A helical surface that mixes small alanines with polar and charged side chains, beside a loop rich in hydrophobic residues, poses a double problem: a binder must cover nonpolar patches while satisfying the polar groups it buries. This site belongs to a phage tail assembly chaperone-like domain-containing protein from Azospirillum, and the binder is an antibody Fv. Every structure here is computed, and every verdict on binding is a prediction from the modelled interface rather than a measurement.

Target sequence: MRIKITGDWGSIKAEVARRLAETDRYMQPDFPLTEACRQALTAYRQALRDLNHTFTSPAEVVFPPQPTIEKVKA

Starting antibody: VH: QVQLVQSGAEVKKPGASVKVSCKASGYTITDHPMNWMRQAPGQGLEWMGWILAYVRKTTYADKFQGRVTFTLDTSISTAYMELSRLRSDDTAVYYCARGNSYRGRALDYWGQGTLVTVSS VL: DVVMTQSPLSLPVTLGQPASISCRSSQSLLEDKGNTYLHWYLQKPGQSPQLLIYLVSNRASGVPDRFSGSGSGTDFTLKISRVEAEDVGVYYCMQSVGPPSTFGQGTKLEIK

Predicted complex (target, then binder):
Amino acid sequence: MRIKITGDWGSIKAEVARRLAETDRYMQPDFPLTEACRQALTAYRQALRDLNHTFTSPAEVVFPPQPTIEKVKA
Amino acid sequence: QVQLVQSGAEVKKPGASVKVSCKASGYTITDHPMNWMRQAPGQGLEWMGWILAYVRKTTYADKFQGRVTFTLDTSISTAYMELSRLRSDDTAVYYCARGNSYRGRALDYWGQGTLVTVSS
Amino acid sequence: DVVMTQSPLSLPVTLGQPASISCRSSQSLLEDKGNTYLHWYLQKPGQSPQLLIYLVSNRASGVPDRFSGSGSGTDFTLKISRVEAEDVGVYYCMQSVGPPSTFGQGTKLEIK
């Protein structure tokens, strides 16, 4: 599931900020993610932080898909 | 623990190609950028580029654009660097290194290096 | 490309004495988010480089606290408060602001 955000670097940066904010609560130390999900979310957020250094044109940017949240069952 | 293990030394003639492998363990290879550097004998480090599979993007330093290709085989957790049309001044130790975007793209783990010698 | 210039290129040091290595960039390494993308590596004799300091002043895991980094904008310094024999090797600064990443020429630290 990929959403293309094209146009300019301002729009790209805004979408990155939005996606980071949407996932901040899952990164709390006590949030009960599976280890696989924690690793996937970490990689997703790393890719977001690198978009404006990975792509040289905003028109070419491809956003990574957000991982499905998976919690540890009690 | 994270470990990057590279393929062995190679001797090539000018005009040939070389493909260096870098096998990752201790993490999922697609989760971090894989960087490639080289170091000519007695010289400093030179960044060749990186691949970030999560967004399917490779970036090559201009000097190598058109001669180098980075690929991944995620099924065996291995990155590859192929350099074509080799010249004697491509003689160097080639390194893979994992980037860490939480550490500003610092190169936190390095392979052991692969000596590629290009001679007539 | 950002040019990284180290000084000195050769650094003989007496064991137990302090050492200081300078790195200067041709343009600011500060990015929009307030981070400064300057890192330090040590390549011991016969080994691959290893990360020492990331983002100017943060020590990588396992790096002794006798290593410290400082600086801002275009001028950066790596300090070793008391040089030990295991510190011998070539020190590189690197910027990661934008492609291409670039390294300084290296500073060879030797015990005299």
């Amino acid at each position: 599931m990929r959403i293309k955000i094209t146009g300019d670097w301002g729009s790209i940066k805004a979408e990155v900020a939005r996606r980071l904010a949407e996932t901040d609560r899952y990164m709390q130390p006590d949030f009960p993610l599976t280890e696989a999900c924690r690793q996937a979310l970490t990689a997703y957020r790393q890719a977001l932080r690198d978009l404006n250094h990975t792509f040289t044109s905003p028109a070419e940017v491809v956003f990574p898909p957000q991982p499905t949240i998976e919690k540890v069952k009690a | 623990q994270v470990q990057l293990v590279q393929s062995g030394a190679e001797v090539k003639k000018p005009g040939a190609s070389v493909k260096v492998s870098c096998k990752a363990s201790g993490y999922t290879i697609t989760d971090h950028p894989m960087n490639w550097m080289r170091q000519a004998p007695g010289q400093g480090l030179e960044w060749m580029g990186w691949i970030l599979a999560y967004v399917r993007k490779t970036t090559y330093a201009d000097k190598f654009q058109g001669r180098v290709t980075f690929t991944l085989d995620t099924s065996i957790s291995t990155a590859y660097m192929e350099l074509s049309r080799l010249r004697s001044d491509d003689t160097a130790v080639y390194y893979c290194a994992r980037g860490n975007s939480y550490r500003g793209r610092a190169l936190d783990y390095w392979g052991q290096g692969t000596l590629v010698t290009v001679s007539s | 490309d950002v040019v990284m210039t180290q000084s000195p290129l050769s650094l003989p040091v007496t064991l137990g004495q302090p050492a200081s290595i300078s790195c200067r960039s041709s343009q600011s390494l500060l990015e929009d988010k307030g981070n400064t993308y300057l890192h330090w590596y040590l390549q011991k004799p016969g080994q691959s480089p290893q990360l020492l300091i990331y983002l100017v002043s943060n020590r990588a895991s396992g790096v002794p606290d006798r290593f410290s980094g400082s600086g801002s904008g275009t001028d950066f310094t790596l300090k070793i408060s008391r040089v030990e024999a295991e510190d011998v090797g070539v020190y590189y600064c690197m910027q990661s602001v934008g492609p291409p990443s670039t390294f300084g020429q290296g500073t060879k630290l030797e015990i005299k």

Residues are numbered sequentially along each chain. Each mutant is made from, and compared with, the best design so far, called the incumbent.

## Mutant 1

Problem: What do light-chain V97A and P99S do in CDR-L3?

Solution: They are predicted to be harmless but no help, so the start remains the incumbent. Position 97 only grazes target His53 as either valine or alanine. Ser99 packs against that histidine more than proline does, without evident benefit.

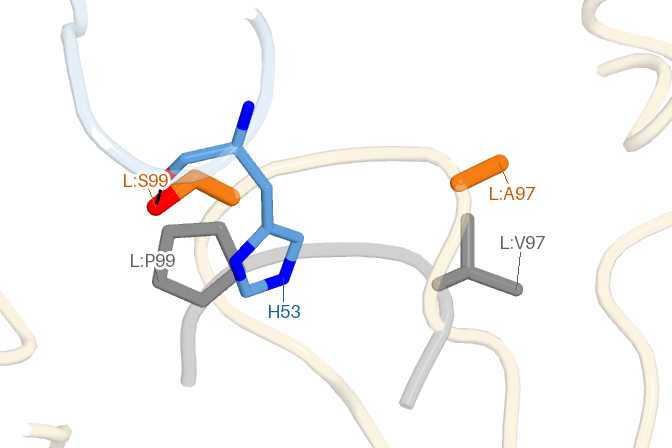
Light-chain V97A and P99S near target His53, with old side chains gray, new ones orange and target residues blue. Only one of the repeated predictions is pictured each time, with dashes for its possible hydrogen bonds; only those that persist from model to model count as bonds in the text.

## Mutant 2

Problem: How does heavy-chain D31W, in CDR-H1, fare?

Solution: It ranks better and becomes the incumbent. Aspartate only brushes target Gln39, Ala43 and Gln46, whereas tryptophan lies against Gln39, Ala40 and Ala43. The small alanines probably leave room for a broad ring to rest on the helix. The gain comes despite losses elsewhere, including the hydrogen bond from heavy-chain His32 to target Gln46.

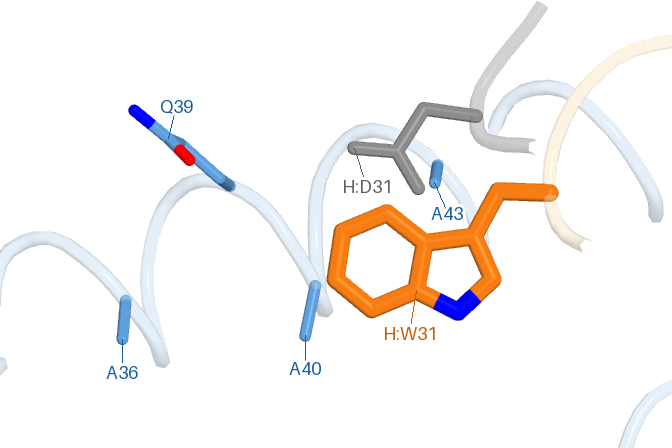
Heavy-chain D31W with target Ala36, Gln39, Ala40 and Ala43.

## Mutant 3

Problem: What follows from heavy-chain N100Q and S101G in CDR-H3?

Solution: The mutant ranks far lower. In the incumbent, Asn100 skims target Gln46, while Ser101 packs against target Gln46 and Asp50. The mutant cannot be placed reliably, so there are no new contacts to explain the drop. Glycine may loosen the loop.

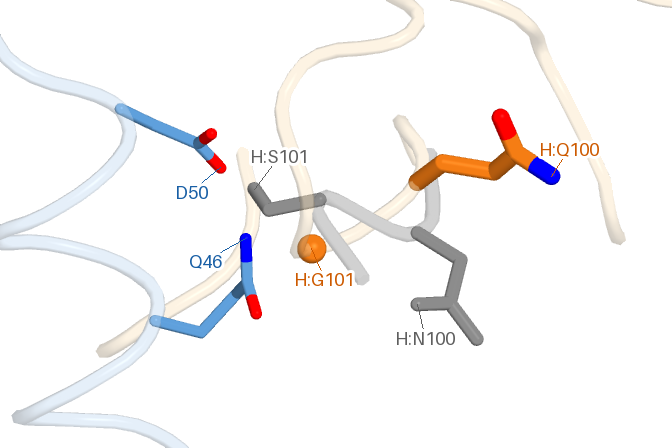
Heavy-chain N100Q and S101G with target Gln46 and Asp50.

## Mutant 4

Problem: How do heavy-chain Y102L and R105F, both in CDR-H3, affect the ranking?

Solution: The pair ranks worse. Leu102 keeps tyrosine's contact with target Gln46 and adds Thr42. Phe105 packs against target Asp50, His53 and Thr54, but forfeits arginine's salt bridge to Asp50 and hydrogen bond to His53. The antibody also shifts, taking heavy-chain Tyr54 off target Tyr44 and Ala47. Neither mutation can be blamed alone.

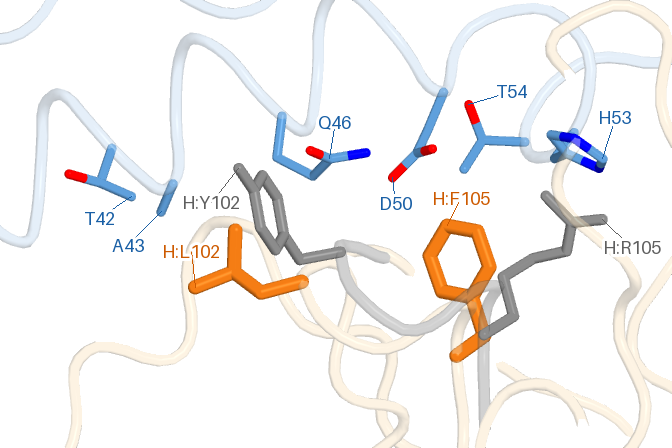
Heavy-chain Y102L and R105F with target Thr42, Gln46, Asp50 and His53.

## Mutant 5

Problem: What happens with heavy-chain Y54I in CDR-H2 and Y102F in CDR-H3?

Solution: They are predicted to strengthen binding, and both carry forward. Ile54 retains target Ala47 and Pro64 while giving up Tyr44 and Pro65, including a hydrogen bond to the Pro65 backbone. Phe102 meets target Thr42 as well as Gln46. Compact nonpolar packing may suffice at heavy-chain 54, though the credit cannot be divided.

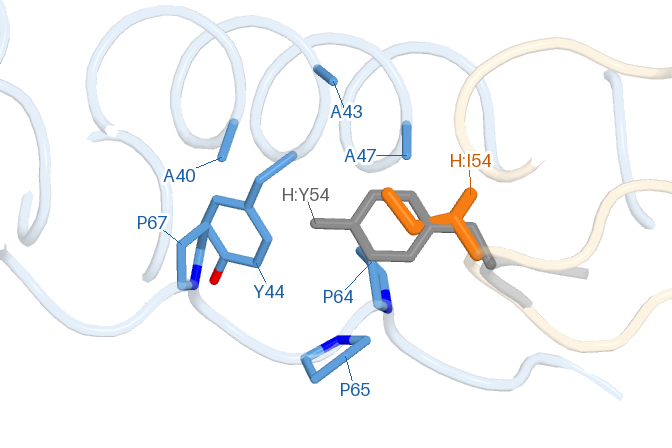
Heavy-chain Y54I with target Tyr44, Ala47, Pro64 and Pro65.

## Mutant 6

Problem: How does heavy-chain R105F fare alongside light-chain E31R in CDR-L1?

Solution: This mutant ranks higher and takes over as incumbent. Phe105 trades arginine's polar bonds for packing against target Asp50 and His53. Light-chain Arg31 keeps glutamate's contact with target His53 and adds a hydrogen bond to the backbone of target Asn52. The salt bridge thus appears dispensable, and the contrast with Mutant 4 suggests that the accompanying residues matter.

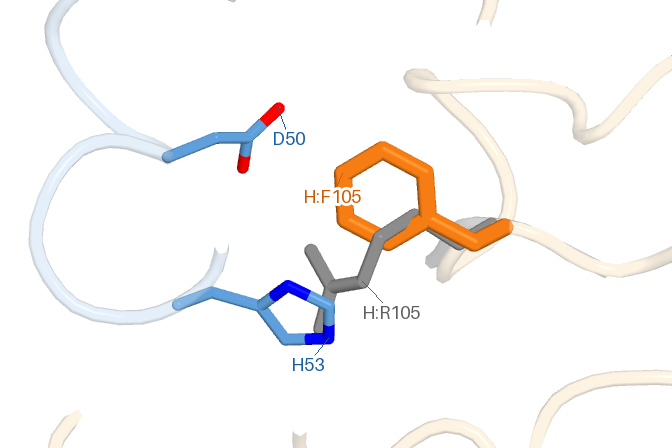
Heavy-chain R105F with target Asp50 and His53.

## Mutant 7

Problem: What is the effect of heavy-chain R56K, in CDR-H2, with F102Q?

Solution: The mutant is less likely to bind, by the model. Position 56 loses a marginal contact with target Val62, and Gln102 keeps target Gln46 but loses Thr42. A flexible amide may cover this stretch of helix less well than a ring.

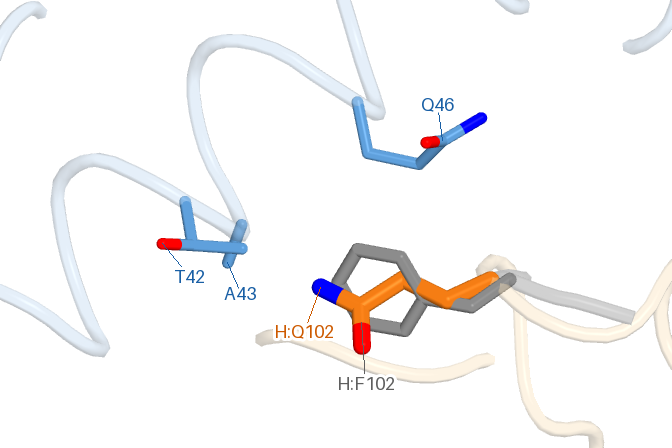
Heavy-chain F102Q with target Thr42, Ala43 and Gln46.

## Mutant 8

Problem: Where do heavy-chain S101G and F105L leave the design?

Solution: It ranks far worse. Gly101 preserves the backbone hydrogen bond to target Gln46, but Leu105 holds only target His53, losing Asp50. Heavy-chain Ile54 also leaves target Ala47. Reduced coverage and a more flexible loop could both contribute.

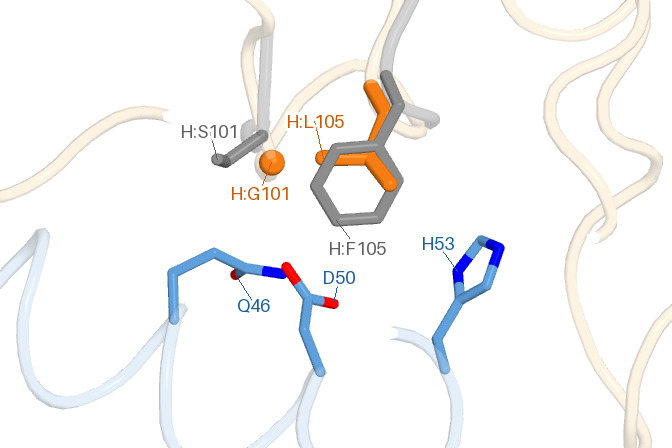
Heavy-chain S101G and F105L with target Gln46, Asp50 and His53.

## Mutant 9

Problem: What about heavy-chain S101L with F102Q?

Solution: The pair is predicted to be very harmful. Leu101 packs against target Gln46 but lacks serine's backbone hydrogen bond to it, while Gln102 keeps only target Thr42. The bulkier leucine may disturb how the loop sits.

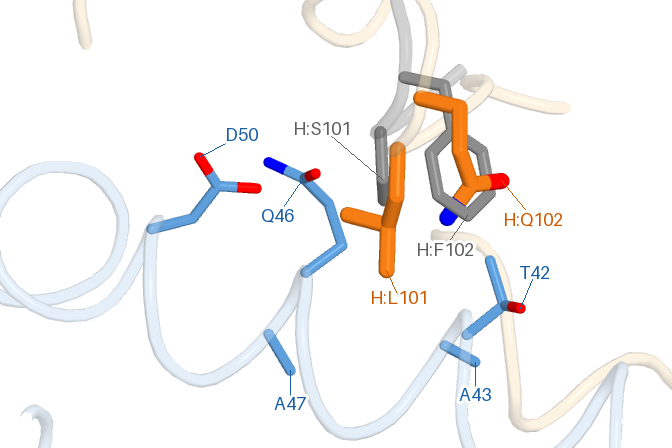
Heavy-chain S101L and F102Q with target Thr42, Gln46 and Asp50.

## Mutant 10

Problem: How does heavy-chain W31S combine with light-chain G98T in CDR-L3?

Solution: Together they are predicted to weaken binding. Tryptophan's packing across target Gln39, Ala40 and Ala43 dwindles to a faint touch on Ala43, and Thr98 loses glycine's slight contact with target His53. Mutant 2 makes the missing ring the likelier cause.

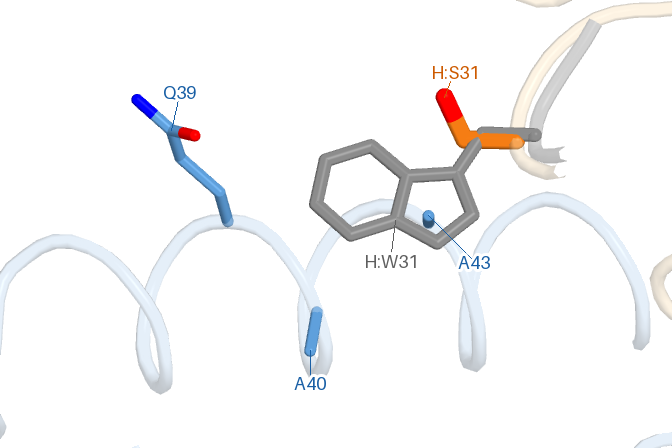
Heavy-chain W31S with target Gln39, Ala40 and Ala43.

## Mutant 11

Problem: What comes of light-chain Y37F in CDR-L1 and V97P in CDR-L3?

Solution: The mutant is far less likely to bind, by the model. In the incumbent, Tyr37 packs against target His53, and the Val97 backbone hydrogen-bonds to it. No dependable pose emerges for the mutant. Proline might distort that backbone, or the tyrosine hydroxyl might matter.

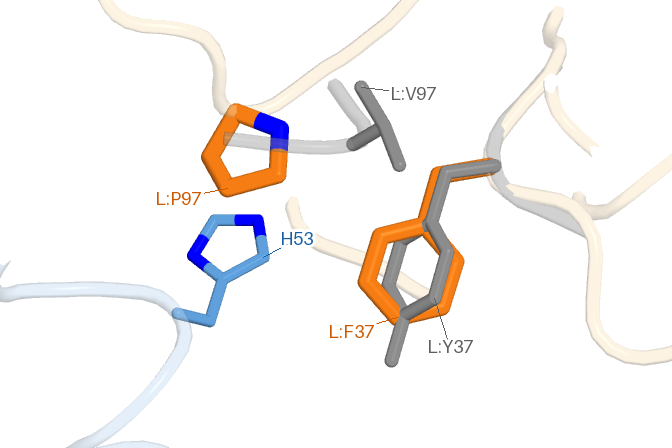
Light-chain Y37F and V97P, laid onto the incumbent's pose, with target His53.

## Mutant 12

Problem: How do heavy-chain V55I, in CDR-H2, and light-chain R31S fare?

Solution: They rank far lower, and the antibody's placement becomes uncertain. Val55 had nestled against target Phe55 and Pro64, while Arg31 had reached target Asn52 and His53. Isoleucine may crowd the first patch, or serine may fall short of the second.

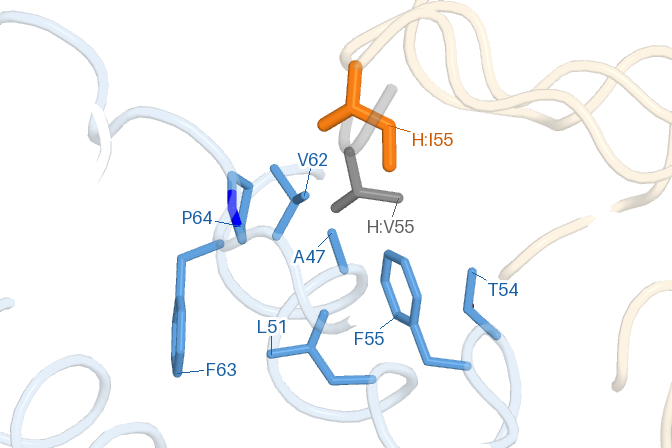
Heavy-chain V55I, laid onto the incumbent's pose, with target Phe55, Val62 and Pro64.

## Mutant 13

Problem: What results from heavy-chain S101R with light-chain K33Y in CDR-L1?

Solution: The mutant ranks far worse. Arg101 gains a salt bridge to target Asp50 and packs against Gln46 and Ala47, but loses its backbone hydrogen bond to Gln46. Tyr33 grazes target Arg49, where lysine had no stable contact. These contacts do not readily explain so large a drop; arginine may strain the loop.

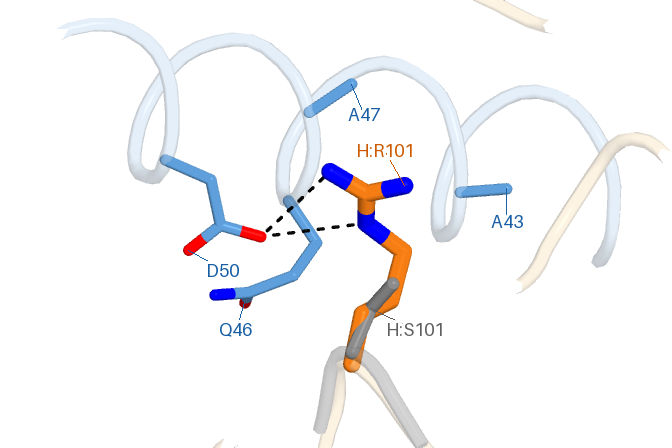
Heavy-chain S101R with target Gln46, Ala47 and Asp50.

## Mutant 14

Problem: What does heavy-chain V55W do by itself?

Solution: It is predicted to weaken binding greatly. Valine fits against target Phe55 and Pro64, whereas tryptophan yields no trustworthy pose. The patch is hydrophobic, but probably too cramped for so large a ring.

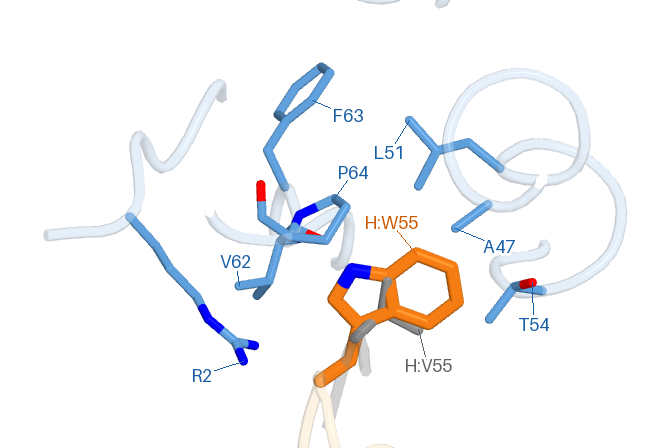
Heavy-chain V55W with target Leu51, Val62, Phe63 and Pro64.

## Mutant 15

Problem: How do heavy-chain P33R, in CDR-H1, and F102Y change the ranking?

Solution: They are predicted to be helpful, and both are kept. Where proline had no lasting contact, Arg33 hydrogen-bonds to target His53 and Thr54. Tyr102 covers target Thr42 and Gln46 just as phenylalanine did, so arginine is the plausible, though unisolated, contributor. Light-chain Lys33 also gains a hydrogen bond to the backbone of target Arg49.

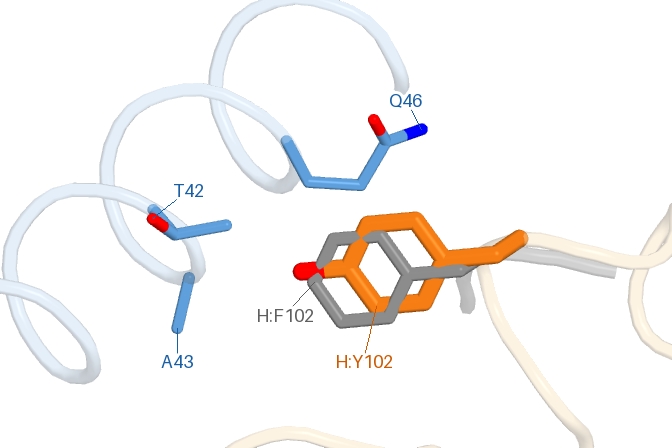
Heavy-chain F102Y with target Thr42, Ala43 and Gln46.

## Mutant 16

Problem: What is the effect of light-chain K33S?

Solution: It ranks about the same, and the incumbent stays. Serine loses lysine's hydrogen bond to the backbone of target Arg49, suggesting that this bond contributes little.

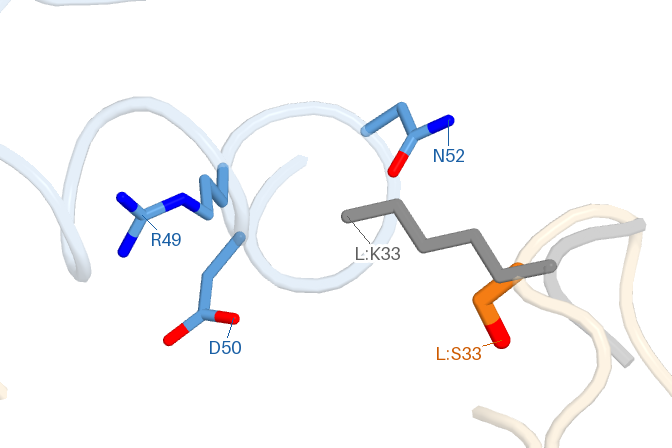
Light-chain K33S with target Arg49, Asp50 and Asn52.

## What the predictions favor

The best design is Mutant 15, which ranks far better than the start and has a confidently predicted interface. It carries heavy-chain D31W, P33R, Y54I and R105F, plus light-chain E31R.

Its sequence: VH: QVQLVQSGAEVKKPGASVKVSCKASGYTITWHRMNWMRQAPGQGLEWMGWILAIVRKTTYADKFQGRVTFTLDTSISTAYMELSRLRSDDTAVYYCARGNSYRGFALDYWGQGTLVTVSS VL: DVVMTQSPLSLPVTLGQPASISCRSSQSLLRDKGNTYLHWYLQKPGQSPQLLIYLVSNRASGVPDRFSGSGSGTDFTLKISRVEAEDVGVYYCMQSVGPPSTFGQGTKLEIK

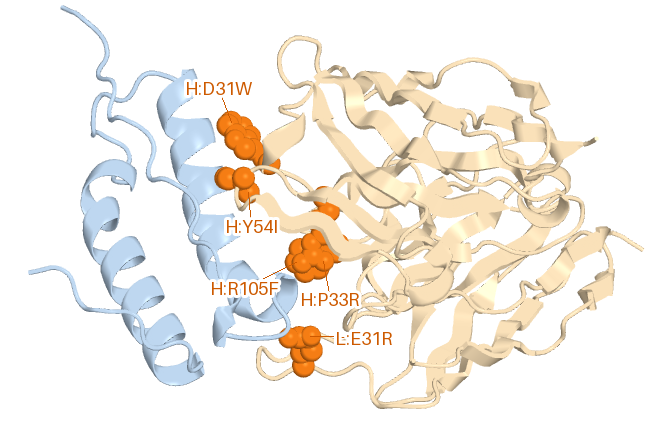
The whole final complex, with the target pale blue, the antibody pale orange and side chains that differ from the start as orange spheres.

Along the target helix, the predictions favor broad rings: tryptophan at heavy-chain 31 over target Gln39, Ala40 and Ala43, and tyrosine or phenylalanine at heavy-chain 102 over target Thr42 and Gln46. Near target Pro64 they favor compact hydrophobic residues, heavy-chain Ile54 and Val55.

Both chains converge on target His53. Heavy-chain Phe105 and light-chain Tyr37 supply aromatic packing, while heavy-chain Arg33, light-chain Arg31 and the CDR-L3 backbone supply hydrogen bonds to it or its neighbors. Most of these preferences rest on paired mutations.

The predictions argue against bulk at heavy-chain 55 and, less directly, against proline at light-chain 97 or glutamine at heavy-chain 102. They also favor keeping heavy-chain Ser101: every pair that replaces it ranks far worse, even one that adds a salt bridge.